Student: The target is a cupin domain protein from Planctomycetota: MDIPQVINAGDASIGDMGQGYLVTGKNVDLRRWDEEPGNACQSSCRDYETVGYLISGQMEIEINGQCATLNPGDSWLVPAGAKHHYRIIETIVAIEATSPPGRFQHKDE

The starting binder is a nanobody, numbered sequentially along its chain: EVQLVESGGGLVQTGGSLRLSCTASGSISIFYKMGWYRQVPGTQYELVAGIYRAGRTNYEDSVKGRFTISRDNAKNTLYLQMNSLKPEDTGMYYCAGKNSKNRERSWGQGTQVTVSS

Backbone model:
């Protein structure tokens, strides 16, 4: 009998970049970000695809040279291999899902 | 609970330098992010510089290129090297760390930096 996986907000592991690791499936994971302004001056390139949703705050994102300002309710896609970075304008809460899961195998390093 | 104690503040002339230190009573590896915050009277706290456990740093725009955050895990100490100081940098500077287990922020008591004309 399969039992559903549930992660309570207070039990989520926090990675070395402050990412809150929520549930992690075989093919996708979910993570939470809480970030304050003055963040993210360095580009990243990951071998996983990411989709995100902004719950609160405001941020800028640049993906493969294309820039956008994100407001609450907005979503974004970072293709695997795409060069990206972000700048926090107002303290944010966001969620992201990655495929394959980005939590393990040094993928977030 | 890990205690944070700042030192290195003082009075300095415009164009001068200071190095702030923040010594922890225990391992700073428990913090996924540490940072320096400042409060100018009549204003909110603002992040001056931060450093993540992964090594990435970030800076407030007005201090970028003049301030450098660093840490020494063996000494459980966080540093802020402040160069080319301006009167606008005057304020109370606080060390803080965000705990990996619960995201709670621990604060130091603050150290005063005063930059004279």

Tutor: Every structure and outcome here is a computed prediction, with nothing measured.

Student: What does the first trial, N58I in the binder's CDR2, do?

Tutor: It ranks better and becomes the incumbent. N58 rests against target N39, while isoleucine also reaches target A40, plausibly offering a better nonpolar fit along that strand. The neighbouring binder T57 gains backbone and side-chain hydrogen bonds to target Q42.

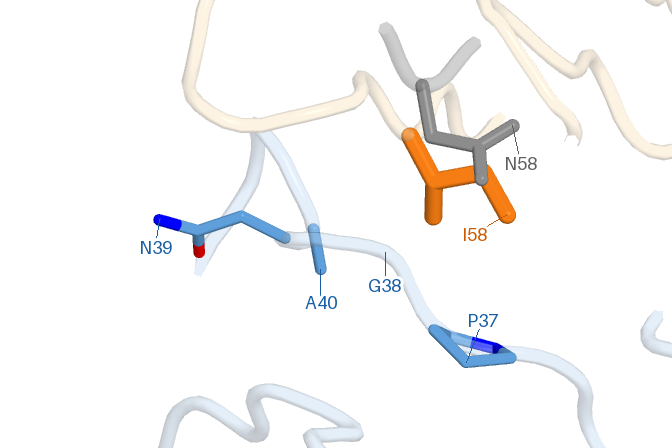
N58I beside target N39 and A40, with the old side chain gray, the new one orange and target residues blue. The close-ups each come from a single predicted structure, whose polar contacts are dashed; the text counts only contacts that most of the models share.

Student: What about A54S and I58N in CDR2, with R103G in CDR3?

Tutor: That is inferior by the score. S54 keeps alanine's backbone bond to target D16, but N58 gives up target A40 and binder T57 loses its bonds to target Q42. Glycine removes R103's contact with target I14, hydrogen bond to G18 and salt bridge with D34. Either set of losses could matter.

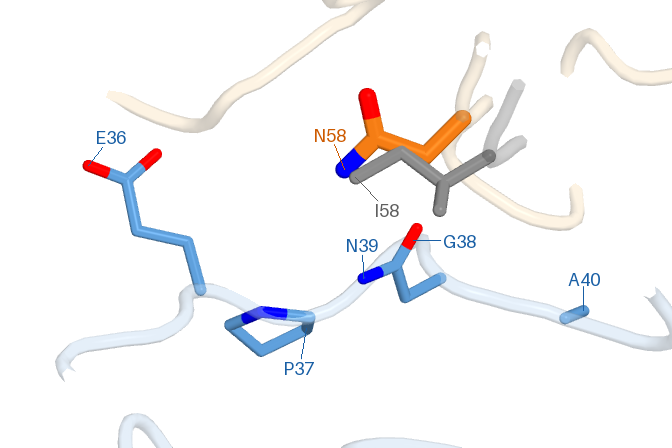
I58N beside target G38, N39 and A40.

Student: And Y32Q in CDR1 with R53N?

Tutor: The pair ranks far worse, with no reliable placement on the target. In the incumbent, Y32 lies against target I14 and G18, and R53 forms a salt bridge and a backbone bond with target D16. Asparagine cannot supply that charge, though the two mutations' effects aren't separated.

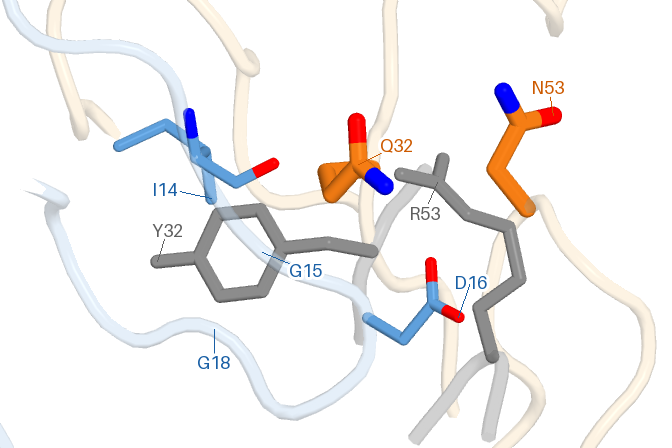
Y32Q and R53N near target I14, D16 and G18.

Student: How does Y32D fare alone?

Tutor: Far worse, and the binder's position is again uncertain. A small acid replaces the ring covering target I14 and G18, near the acidic target D16. This incumbent seems to depend on the tyrosine, or to accommodate the charge poorly.

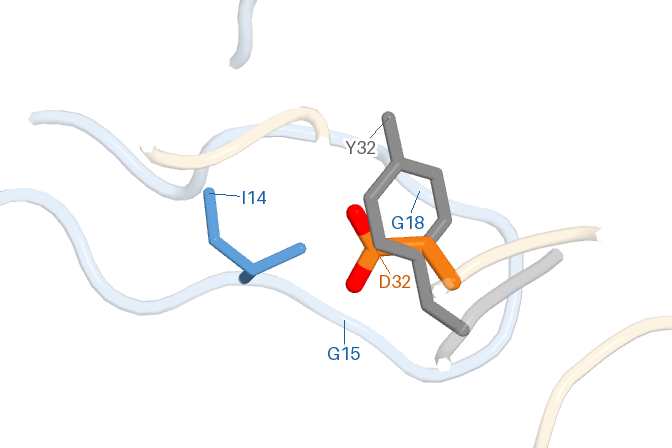
Y32D near target I14, G15 and G18.

Student: What happens with Y32K and R103Q?

Tutor: By the score it is far inferior, and no dependable complex emerges. Lysine lacks the flat ring that meets target I14 and G18, and glutamine cannot reproduce R103's salt bridge with target D34. Both disturb the same patch, so neither can be singled out.

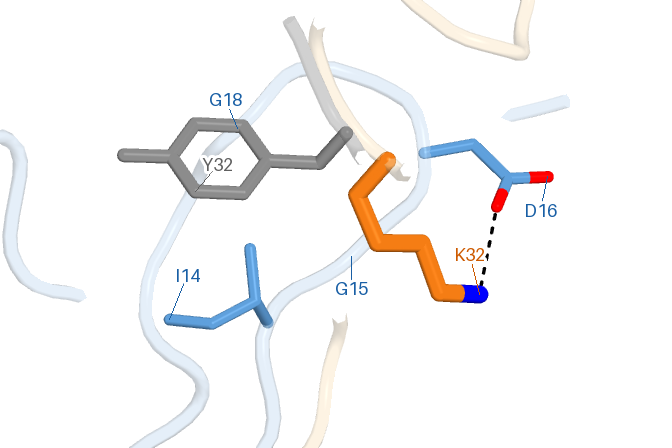
Y32K near target I14, D16 and G18.

Student: Next, R53P, T57K and R103K?

Tutor: They rank far worse, without a trustworthy pose. Proline has neither a charge for target D16 nor a backbone NH. K57 replaces the hydroxyl that bonds to target Q42, and K103 keeps its charge but offers fewer hydrogen-bonding options near target G18 and D34. Any of these could contribute.

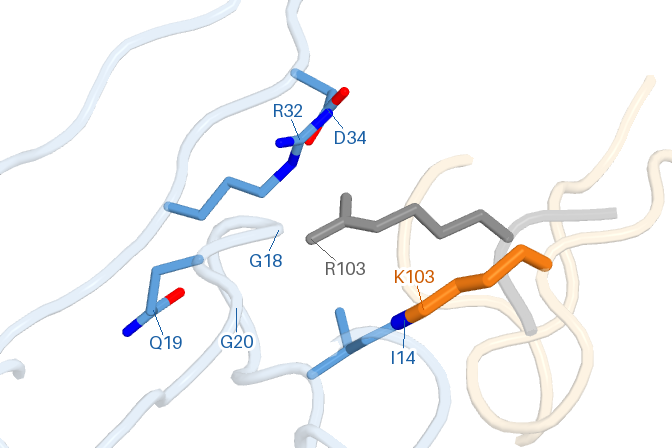
R103K laid onto the earlier design's pose, near target I14, G18 and D34.

Student: How about Y32L, with S100N and R105H in CDR3?

Tutor: The result is far inferior by the score. Leucine still meets target I14 and G18 and adds D16, while position 100 only grazes target I14 either way. The clearest loss is R105's salt bridge with target E36, which a mostly neutral histidine doesn't replace, though that mutation isn't isolated.

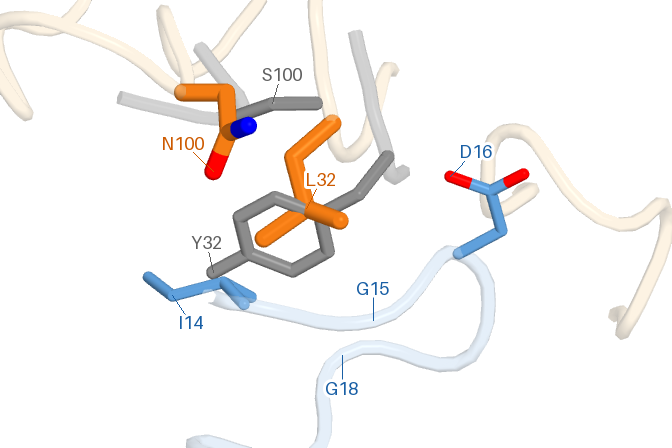
Y32L and S100N near target I14, D16 and G18.

Student: And Y32D, Y52F and S100A?

Tutor: This variant ranks far worse and cannot be placed with confidence. Binder Y52 lies against target M17, G18 and E35, and phenylalanine lacks its hydroxyl for bonding to E35. But Y32D alone already unsettles this incumbent, so we learn little about Y52F or S100A.

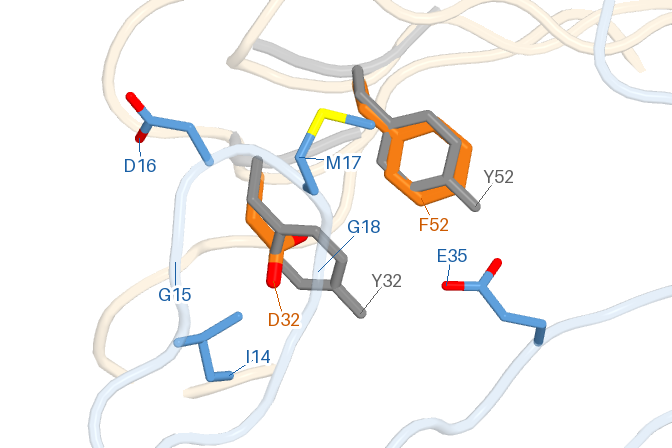
Y52F and Y32D laid onto the earlier design's pose, near target I14, M17, G18 and E35.

Student: What does T57L do?

Tutor: It ranks about the same, so the incumbent stays. Leucine drops the side-chain hydrogen bond to target Q42 but keeps the backbone bonds to C41 and Q42, and binder I58 picks up target G38. The backbone pairing may be enough here.

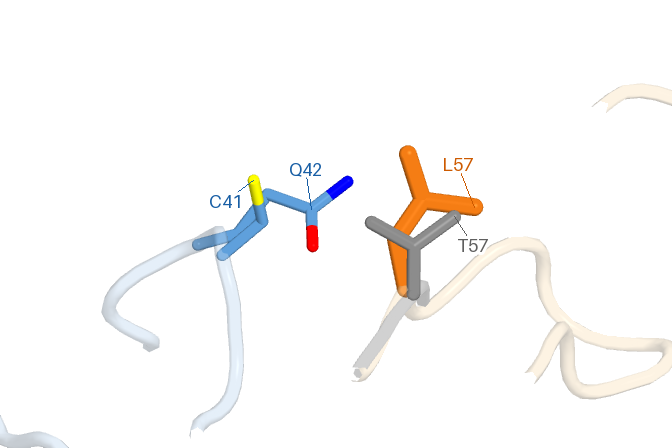
T57L beside target C41 and Q42.

Student: What of A54N, Y59N and K98R?

Tutor: Together they are far superior by the score, and all three join N58I in the new incumbent. Position 54 trades its contacts with target D16 for M17. N59 keeps tyrosine's backbone bond to target N39 and contact with C41, and position 98 has no consistent partner before or after. Elsewhere, binder Y32 reaches target M17, R56 bonds to the backbone of target S43, and T57 settles against target C41. That suggests a closer overall fit, which no single mutation can claim.

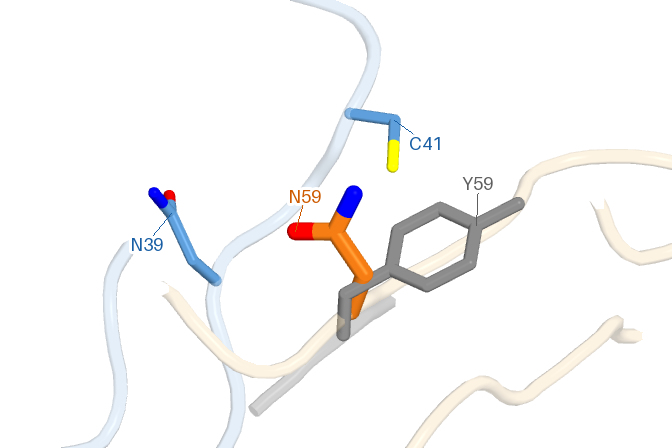
Y59N beside target N39 and C41.

Student: And T57I on that design?

Tutor: It ranks far worse. The backbone bonds to target C41 and Q42 survive, but the side-chain bond to Q42 goes, as do the links from binder Y32 to target M17 and binder R56 to target S43. Leucine loses the same hydroxyl harmlessly in the earlier design, so isoleucine's shape or the changed surroundings may be responsible.

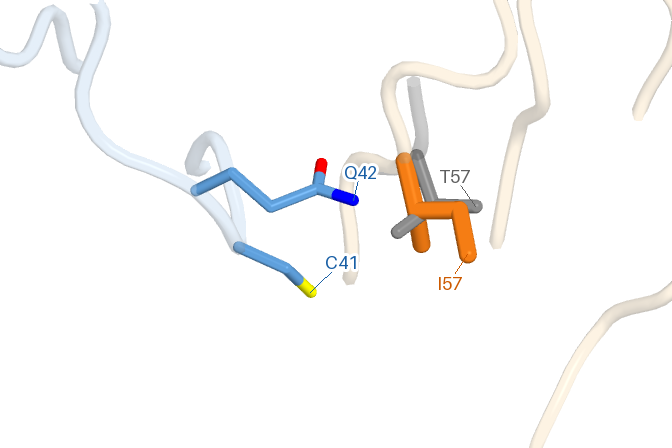
T57I beside target C41 and Q42.

Student: How do R56K and R103Y fare?

Tutor: Worse than the incumbent. K56 still bonds to target S44 and sits near the like-charged R46, but loses arginine's contact with Q42 and bond to the S43 backbone. Y103 keeps target I14 but loses the bond to G18's backbone. Arginine's reach and multiple hydrogen-bond donors may matter at either site.

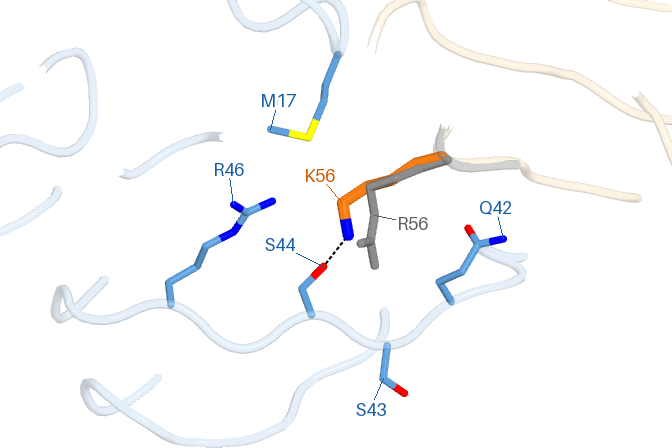
R56K near target Q42, S43, S44 and R46.

Student: What about Y32L, S100N and R103K?

Tutor: The score marks them as far inferior. L32 retains target I14 but loses M17 and G18. K103 loses its bond to target G18 and, like N100, only brushes I14. Binder R56 also lets go of target S43. The thinner coverage around target G18 is a plausible cause.

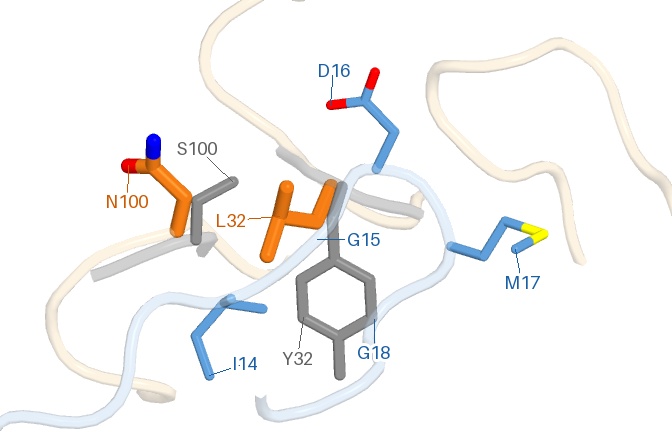
Y32L and S100N near target I14, M17 and G18.

Student: And Y32L with N59F?

Tutor: That ranks far worse. L32 loses target M17, while F59 keeps asparagine's contacts with target N39 and C41. Binder K64 and R98 gain bonds to the backbones of target A40 and D34, but binder L47, R56 and T57 lose contacts with target E36, S43 and C41, respectively. The binder seems to shift, and new hydrogen bonds evidently needn't mean a better design.

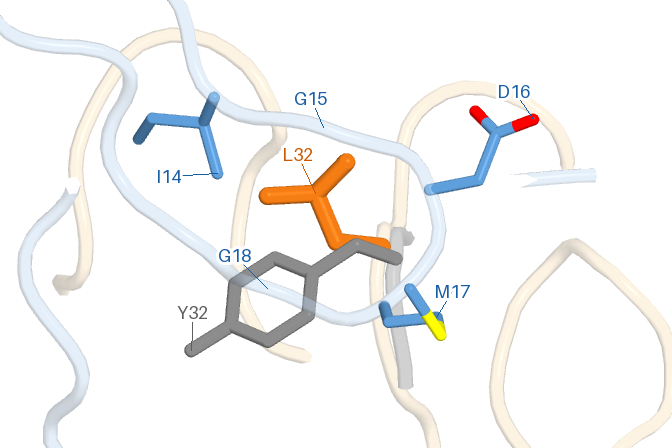
Y32L near target I14, M17 and G18.

Student: What comes of K33G, I58V and S100D?

Tutor: They are inferior by the score. Glycine removes binder K33's salt bridges with target E35 and E36, whereas V58 still meets target N39 and D100 skims I14 as serine does. Leaving that acidic pair without its lysine is the likeliest cost, although the added acid could contribute.

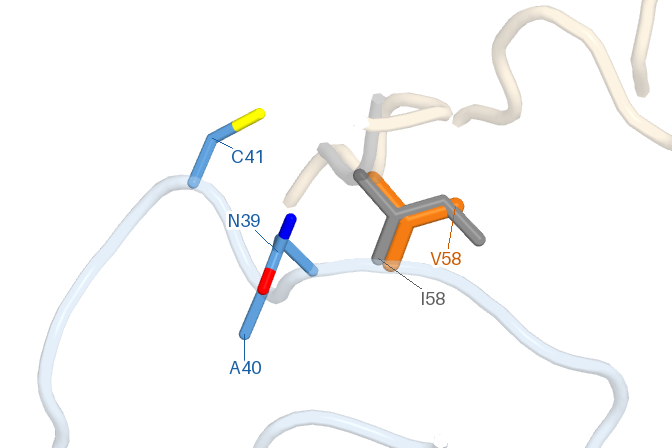
I58V beside target N39, A40 and C41.

Student: How about R53H, N54R and I58V?

Tutor: The combination ranks far worse. H53 loses the salt bridge and backbone bond to target D16, and R54 leaves target M17 to form its own bridge with D16. V58 only grazes target N39 and A40. Binder R56 and T57 lose bonds to target S43, S44 and C41, so moving the charge along one position apparently fails to preserve CDR2's fit.

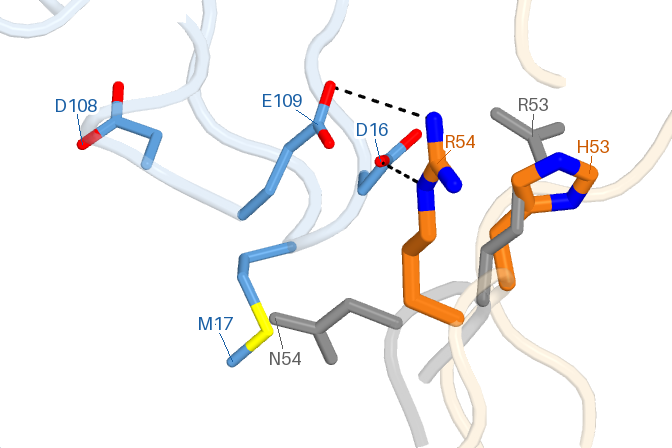
N54R and R53H near target D16 and M17.

Student: And Y32D with I58V?

Tutor: This ranks better, and both enter the incumbent. D32 keeps only target G18, giving up I14 and M17, while V58 stays against target N39. Binder R98 gains a salt bridge with target E35, R103 swaps target I14 for a bond to D34's backbone, and R56 reaches target M17. Y32D ranks far worse before A54N, Y59N and K98R arrive, so context matters. Perhaps the small acid helps position R98, but I58V is a companion change and the cause remains open.

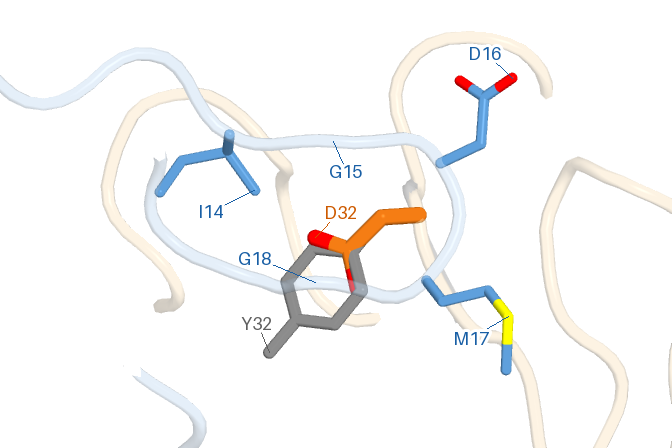
Y32D near target I14, M17 and G18.

Student: What do D32K and T57I do?

Tutor: They are far inferior by the score, leaving no convincing pose. Lysine reverses the charge beside target G18, and isoleucine removes the hydroxyl that bonds to target Q42. T57I is costly alone in the previous incumbent, so the charge reversal can't take all the blame.

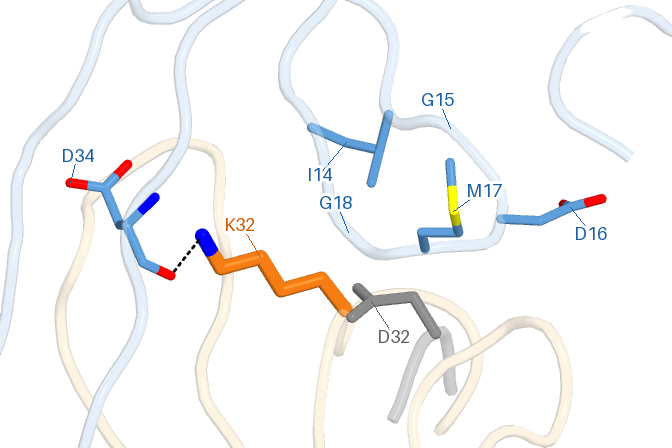
D32K near target I14, G18 and D34.

Student: Which design is best overall?

Tutor: The one carrying Y32D, A54N, N58V, Y59N and K98R. It ranks far better than the start and has a confidently predicted interface: EVQLVESGGGLVQTGGSLRLSCTASGSISIFDKMGWYRQVPGTQYELVAGIYRNGRTVNEDSVKGRFTISRDNAKNTLYLQMNSLKPEDTGMYYCAGRNSKNRERSWGQGTQVTVSS

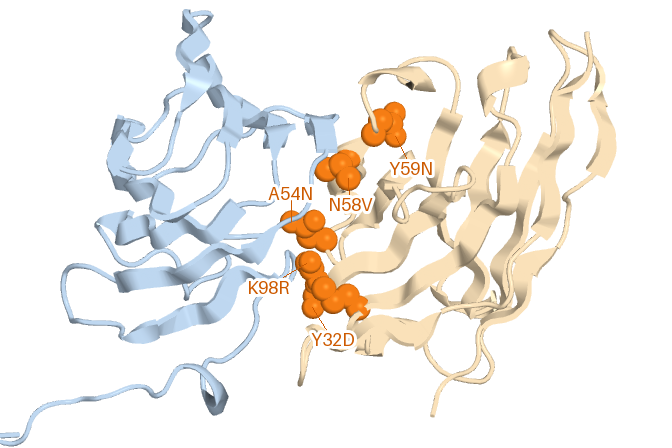
The final complex, with the target pale blue, the binder pale orange and side chains that differ from the start as orange spheres.

Student: So what does this target want from a binder?

Tutor: The predictions favor positive side chains facing its acids: binder K33, R98 and R105 at target E35 and E36, and R53 at target D16. Binder Y37 and Y52 add hydrogen bonds to target E36 and E35, and binder D61 pairs with target R87. Arginine is also favored at binder 56 and 103, where it bonds to the target's backbone. Most of this evidence comes from combined mutations or contacts alone.

They also favor CDR2 pairing its backbone with target N39, C41 and Q42, with threonine at binder 57, a branched nonpolar residue at 58, and asparagines at 54 and 59. Binder 32 depends on context, with tyrosine favored early and aspartate in the final surroundings. The changes to avoid are stripping those positive charges, isoleucine at 57, and leucine or lysine at 32, though the last two appear only alongside other mutations.